User: The target is a DUF982 domain-containing protein from Hyphomicrobiales: MTQGWFSRPVEVAVGVAGSIRHISNAQQAVELLTGQWRDAGSVLHGAALRACRRAMTGDVPADNAREAFISAAREAHVLIE

The starting antibody Fv is: VH: QVQLQESGPGLVKPSETLSLTCTVSGFIDEDDELHWVRQAPGKGLEWLGVIYSDGGTSYNTPFTSRLTISVDTSKNQFSLKLSSVTAADTAVYYCARGLVGPLDHWGQGTLVTVSS VL: EIVLTQSPDFQSVTPKEKVTITCRASQSVASNLHWYQQKPDQSPKLLIKHATTLVSGIPSRFSGSGSGTDFTLTINSLEAEDAATYYCQQALSGLVTFGQGTKLEIK

Modelled complex:
Amino acid sequence: MTQGWFSRPVEVAVGVAGSIRHISNAQQAVELLTGQWRDAGSVLHGAALRACRRAMTGDVPADNAREAFISAAREAHVLIE
Amino acid sequence: QVQLQESGPGLVKPSETLSLTCTVSGFIDEDDELHWVRQAPGKGLEWLGVIYSDGGTSYNTPFTSRLTISVDTSKNQFSLKLSSVTAADTAVYYCARGLVGPLDHWGQGTLVTVSS
Amino acid sequence: EIVLTQSPDFQSVTPKEKVTITCRASQSVASNLHWYQQKPDQSPKLLIKHATTLVSGIPSRFSGSGSGTDFTLTINSLEAEDAATYYCQQALSGLVTFGQGTKLEIK
């Protein structure tokens, strides 16, 4: 029952223009993962979604969800490193 | 409380297919990660793969050509098929349930021996 | 693939002493590192989840520490029933790896 705040934001490129968003918590990550995600249905996409949802319920540490989200974002080529 | 039970033949001939079923007491949750793990006699734990309630799978790399994991949520079962077995596949096979990381429930394990 | 390397492979230990087992990951797993105890002829039992969280019903003499790549399982004041093999495990992105195991025997 939390937003699942990350210790550091994750920067991702969104939309056709590649606007940079700062994803600061698992709730924001879930919103992005359930929208128009480039690799929807991949193993990493599913793992990130499950981890982020569980971070919001308190079952998973938020930074574990952060690492799963980074992996999915890297796969989708939207991660700003 | 979730309990898992492996079932299947304990003896399999070389080159044949090893087939096991895990029965989950209660029901398979949409969040369940359903794993197969094996342990050769005197050796460590070896992860084989996972299936999710939506049917998505991930397999350990050495097994991708031989391994099939499937789920039947109406029967509360998931299964393992490992083709073309050799003596190296002799092990105790465990089914386990994960919840985004740790495997918090394990079956008691079943020994499968590959022998002529 | 993320490789988990445990140290030591084997340790003979005296009851009531402090025991430390380490697990090193080949790349960061954040806190996605879990510890198991396996006694002879038994299934593994989850002890510590997410690096530091003690599982309900596990004695408080067990604790975990670390994040990133270096993790430690500690048994404060070892009991005779703690003779077992211990494994670390990671599951980042749904791909699971176990460490090779650490066997503890009582002197």

Where do they meet?

Reply: The site is mostly helical, with hydrophobic V43 and L44, basic R50 and R54, a loop carrying D59, V60 and P61, and polar N64, E67 and S71. Target residues have no prefix; H: and L: mark the binder's heavy and light chains, each numbered sequentially. All structures and outcomes here are computed, not measured.

User: H:V100 rests against R50, A51, R54 and V60. Could H:V100R weaken the interaction?

Reply: Yes, it likely does. No reliable pose emerges, but R50 and R54 may repel arginine in this setting.

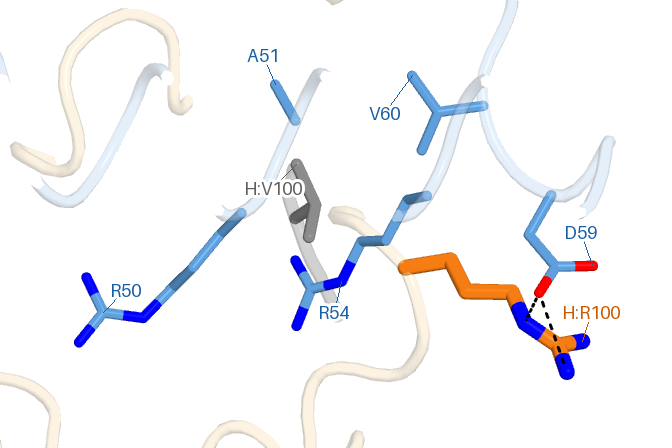
H:V100R near R50, R54 and D59, with the old side chain gray, the new orange and target residues blue. Each close-up shows one of several predicted models, with close polar atoms joined by dashes; the text goes by what most predictions agree on, which may be fewer bonds.

User: L:H50 hydrogen-bonds to the D59 backbone and touches V60 and P61. What's the verdict on L:H50T?

Reply: Unfavourable, with weaker predicted binding. The pose is uncertain; threonine may be too short to reach the loop.

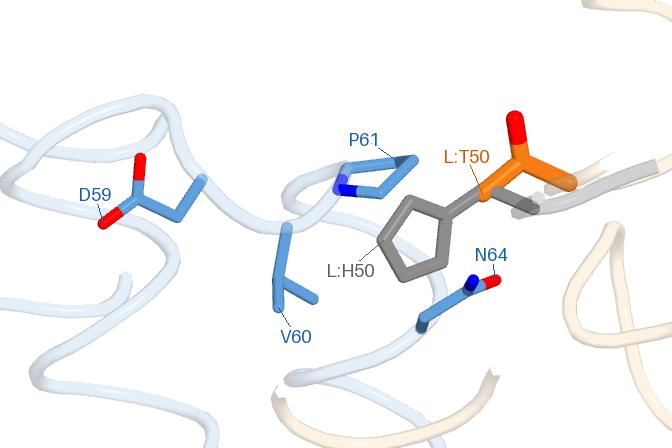
L:H50T beside D59, V60 and P61.

User: L:N32 lies against N64. Does L:N32L make the binder stick better?

Reply: No, predicted binding worsens. New contacts are unresolved, but N64 may prefer a polar neighbour.

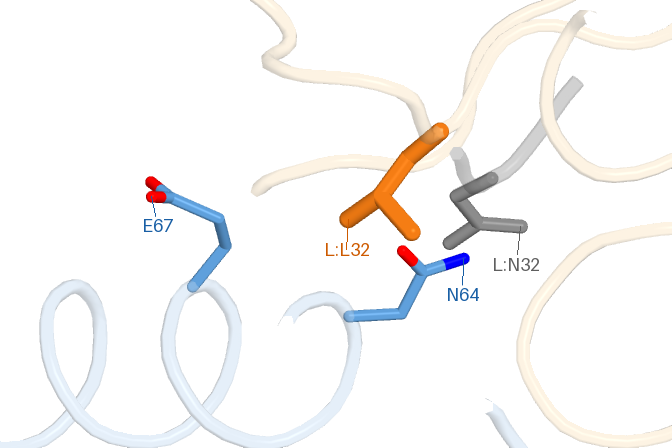
L:N32L near N64 and E67.

User: H:Y52 touches and hydrogen-bonds to R50, which H:V100 also contacts. Is H:Y52D with H:V100L beneficial, detrimental or neutral?

Reply: Detrimental in the prediction, with no dependable pose. Losing the ring against R50 may hurt, though neither substitution is isolated.

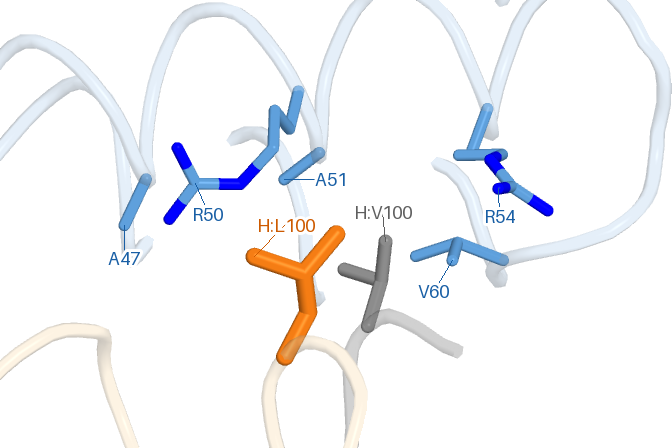
H:V100L among R50, A51, R54 and V60.

User: Claim: H:Y52F with L:N32R, at the R50 and N64 contacts, beats the best design so far. Agree?

Reply: Disagree; it should bind worse. Its placement is unclear, and either the missing hydroxyl or the bulky arginine could be responsible.

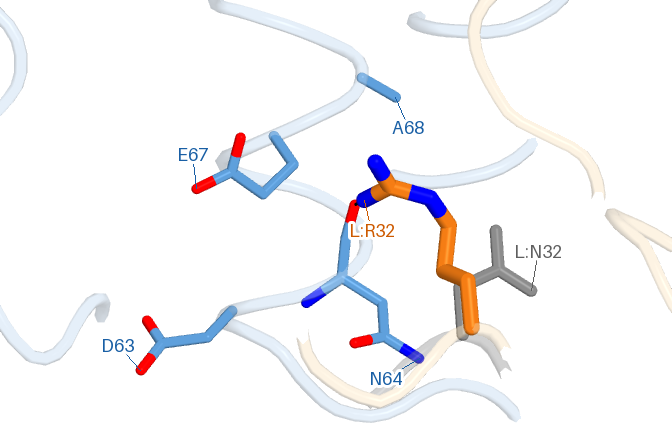
L:N32R near D63, N64 and E67.

User: L:S31 makes a backbone hydrogen bond to N64, and L:L92 touches E67. Could L:S31Q with L:L92Y weaken binding?

Reply: Unlikely; it should stay similar. Glutamine keeps the backbone bond, while tyrosine touches E67 and hydrogen-bonds to its backbone and S71. The added contacts bring no evident gain, so the starting design stays.

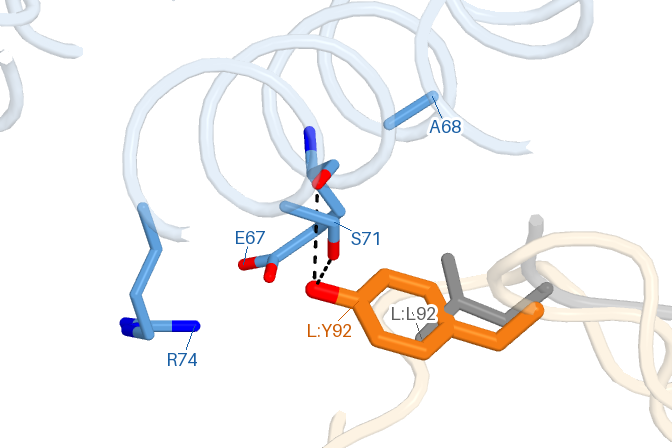
L:L92Y beside E67 and S71.

User: H:L99 grazes R54, and L:S93 brushes V43, L44, A47 and S71. What's the verdict on H:L99G with L:S93T?

Reply: Favourable: predicted binding improves, and both carry forward. Threonine meets L44, L:A30 settles against N64 and E67, and L:S31 gains a hydrogen bond to N64. The extra methyl group or a more flexible heavy-chain loop may improve the fit.

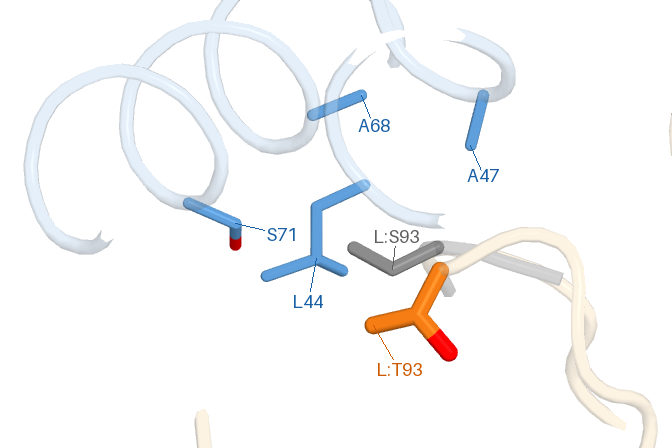
L:S93T near L44, A47 and S71.

User: H:Y52 leans on R50, and L:A30 on N64 and E67. Does H:Y52Q with L:A30H bind better?

Reply: No, predicted binding is far worse. Without a trustworthy pose, ring loss and crowding by histidine are only possible explanations.

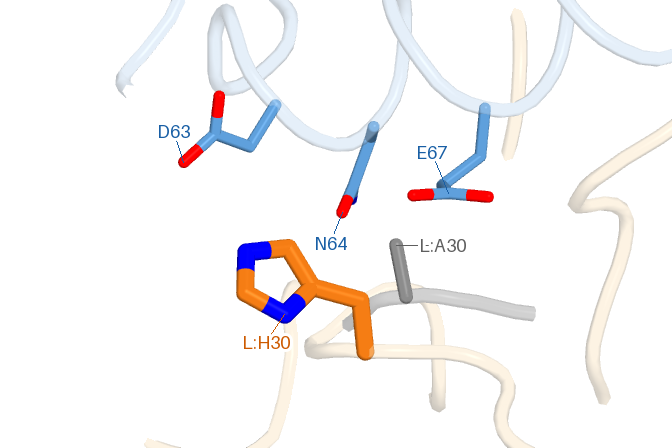
L:A30H near D63, N64 and E67.

User: L:L92 contacts E67 and A68. Choose a label for L:L92E: beneficial, detrimental or neutral.

Reply: Strongly detrimental, by prediction. The pose is unresolved, but E67 plausibly repels another carboxylate.

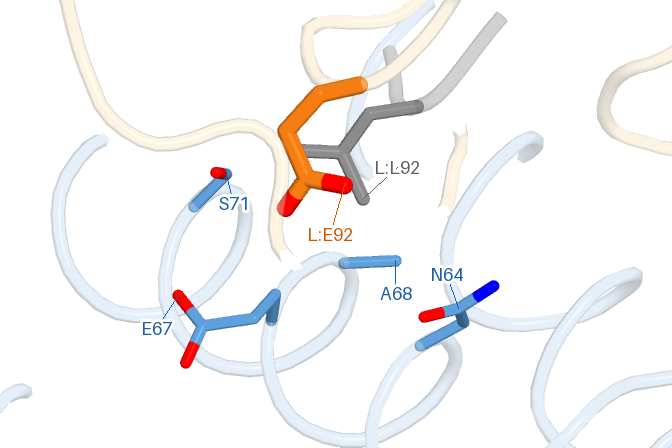
L:L92E beside E67 and A68.

User: H:V100 now touches R54 and V60. Claim: H:V100R improves on the best design so far. Agree?

Reply: Disagree; predicted binding is about equal, so valine stays. Arginine only grazes D59, while H:G99 gains a backbone hydrogen bond to R54. Glycine may help the loop accommodate it.

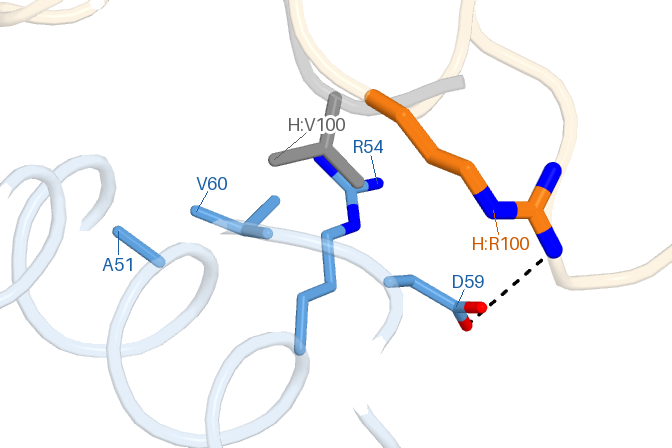
H:V100R near R54, D59 and V60.

User: H:D31 salt-bridges R54, H:G99 grazes it, L:V29 brushes N64, and L:L92 contacts E67 and A68. Could H:D31E, H:G99E, L:V29T and L:L92Q together weaken binding?

Reply: Yes, they likely do. With no reliable pose, contacts cannot explain which substitution hurts.

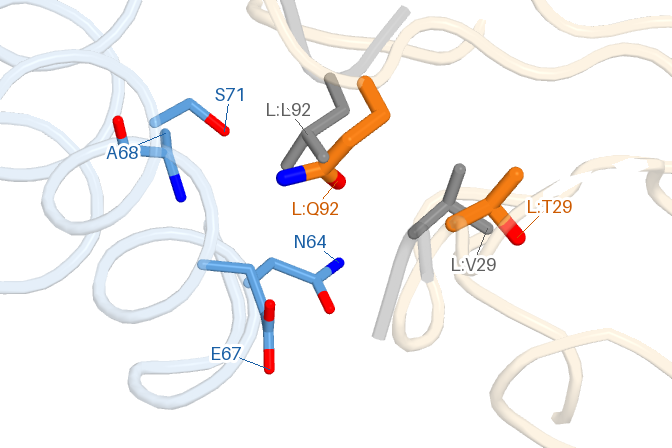
L:L92Q and L:V29T near N64, E67 and A68.

User: L:N32 now makes a backbone hydrogen bond to N64. What's the verdict on L:N32D?

Reply: Favourable: predicted binding improves, and aspartate is kept. It makes the same bond, so contacts don't explain the gain.

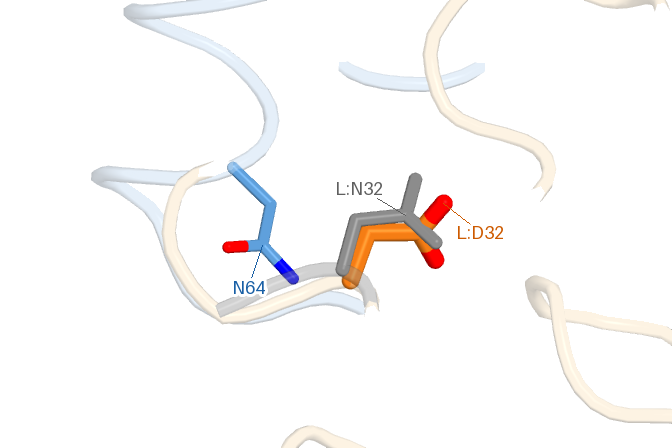
L:N32D beside N64.

User: H:V100 still rests on R54 and V60. Does H:V100R make this version stick better?

Reply: Yes, predicted binding improves greatly, and arginine carries forward. It lies against D59, a complementary charge. Only L:N32D separates this round from the neutral attempt, so that aspartate may help position arginine or balance its charge.

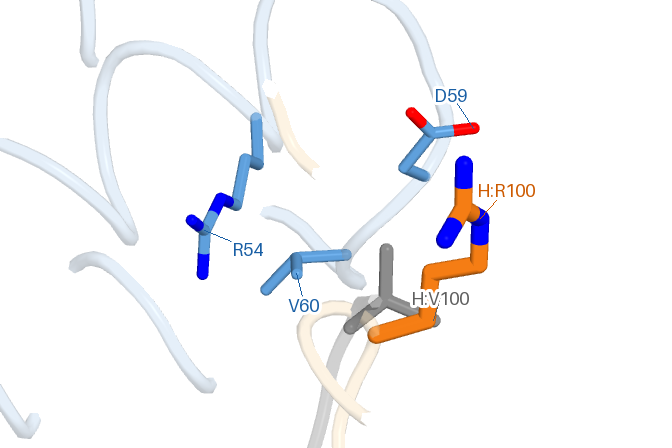
H:V100R with R54, D59 and V60.

User: H:L34, H:S53 and H:S58 currently lack stable target contacts; L:T93 touches L44. Label H:L34F, H:S53V, H:S58N and L:T93L together: beneficial, detrimental or neutral.

Reply: Beneficial, as modelled, and all are kept. H:N58 meets V43, and L:L93 spans L44 and S71. The H:E33 salt bridge to R50 and L:S28 hydrogen bond to E67 disappear, as does a like-charge approach between H:D31 and D59. Fuller hydrophobic packing may help, but no substitution earns individual credit.

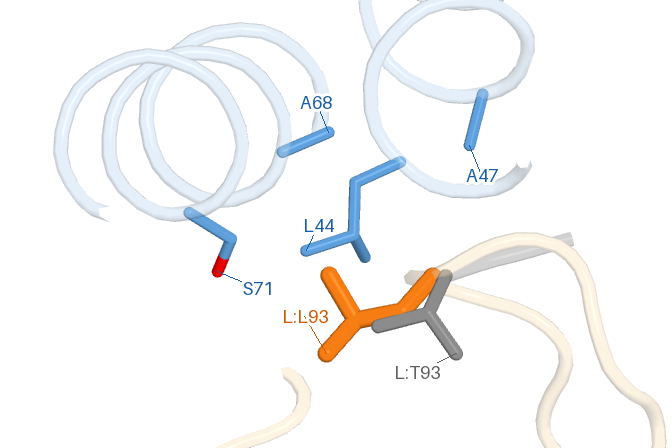
L:T93L near L44 and S71.

User: H:D31 makes a backbone hydrogen bond to R54. Claim: H:D31T is a better binder. Agree?

Reply: Disagree; it should be about equal, so aspartate stays. The bond persists, presumably because it needs no particular side chain.

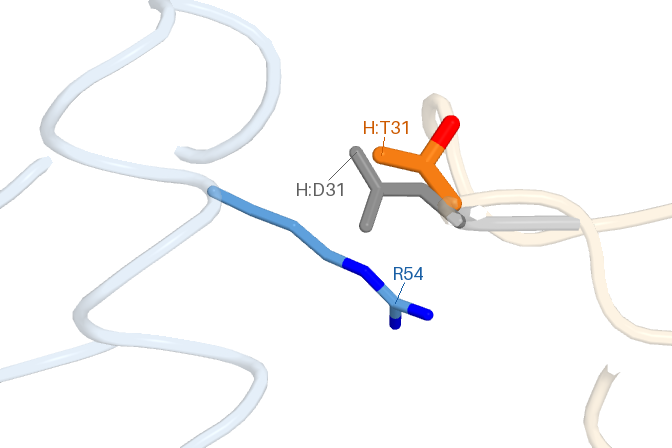
H:D31T beside R54.

User: H:N58 touches V43, H:G99 bonds to R54, L:A30 meets N64 and E67, and L:L93 meets L44 and S71. Could H:N58K, H:G99L, L:A30G and L:L93S together weaken binding?

Reply: Yes, a large loss is predicted. The binder adopts another pose, with H:K58 on T57, L:S93 on M1 and M56, L:G30 grazing E31, and H:L99 without a steady partner. Removing several supports together probably destabilises the earlier arrangement.

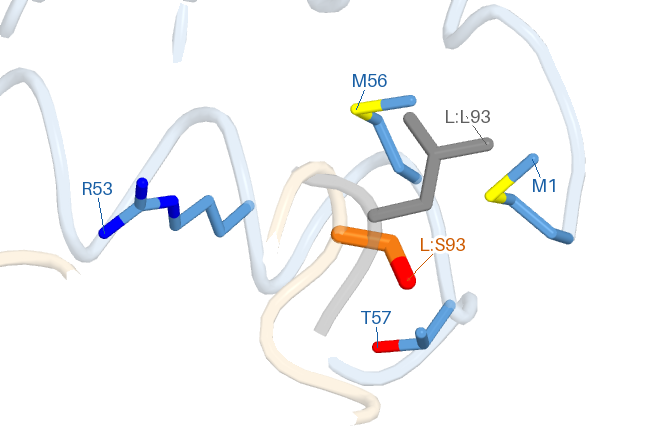
L:L93S near M1, M56 and T57, with the old binder laid onto the new pose.

User: H:R100 salt-bridges D59, and L:V29 brushes N64. What's the verdict on H:R100L with L:V29P?

Reply: Unfavourable, with far weaker predicted binding. Leucine touches D59 but cannot pair with its charge, H:D31 approaches that same acid, L:L92 loses E67, and L:L93 loses S71. The missing salt bridge is a plausible cause, though proline may also distort its loop.

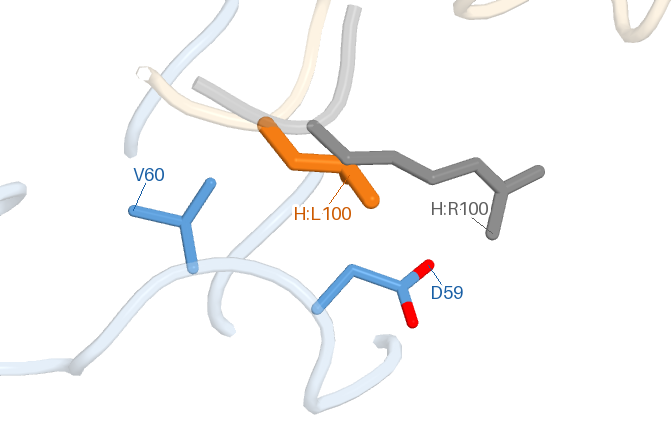
H:R100L beside D59 and V60.

User: Which design is best overall?

Reply: The one carrying H:L34F, H:S53V, H:S58N, H:L99G, H:V100R, L:N32D and L:S93L. It has a confidently modelled interface and is predicted to bind far better than the start: VH: QVQLQESGPGLVKPSETLSLTCTVSGFIDEDDEFHWVRQAPGKGLEWLGVIYVDGGTNYNTPFTSRLTISVDTSKNQFSLKLSSVTAADTAVYYCARGGRGPLDHWGQGTLVTVSS VL: EIVLTQSPDFQSVTPKEKVTITCRASQSVASDLHWYQQKPDQSPKLLIKHATTLVSGIPSRFSGSGSGTDFTLTINSLEAEDAATYYCQQALLGLVTFGQGTKLEIK

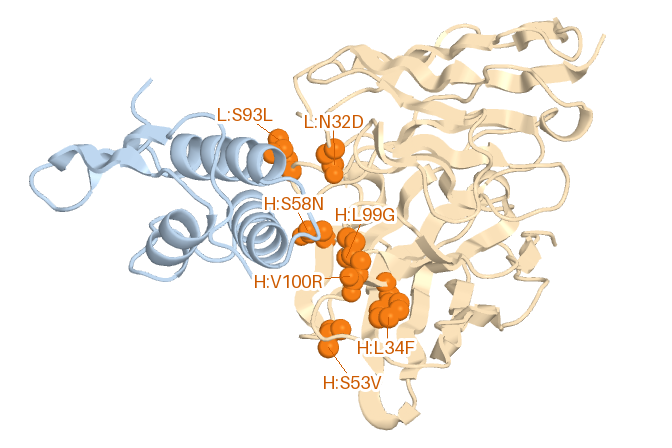
The final complex, with the target pale blue, the binder pale orange and changed side chains as orange spheres.

User: What does this target want from a binder?

Reply: The predictions favour complementary charges: H:E33 against R54, and H:R100 against D59, the arginine paying off only once L:D32 is present. They favour keeping rings at H:Y52 on R50 and L:H50 on P61. Small residues appear to suit H:G99 by R54 and L:A30 by N64 and E67, while L:L93, L:L95 and H:N58 cover the V43 and L44 patch, though none of these is tested alone.

Backbone contacts at H:D31 and L:S31 seem more forgiving, and L:L92 appears to accept another large, mostly nonpolar side chain. The predictions argue against an acid there facing E67, leucine in place of L:N32, shortening L:H50, and assuming that a substitution behaves alike in every background.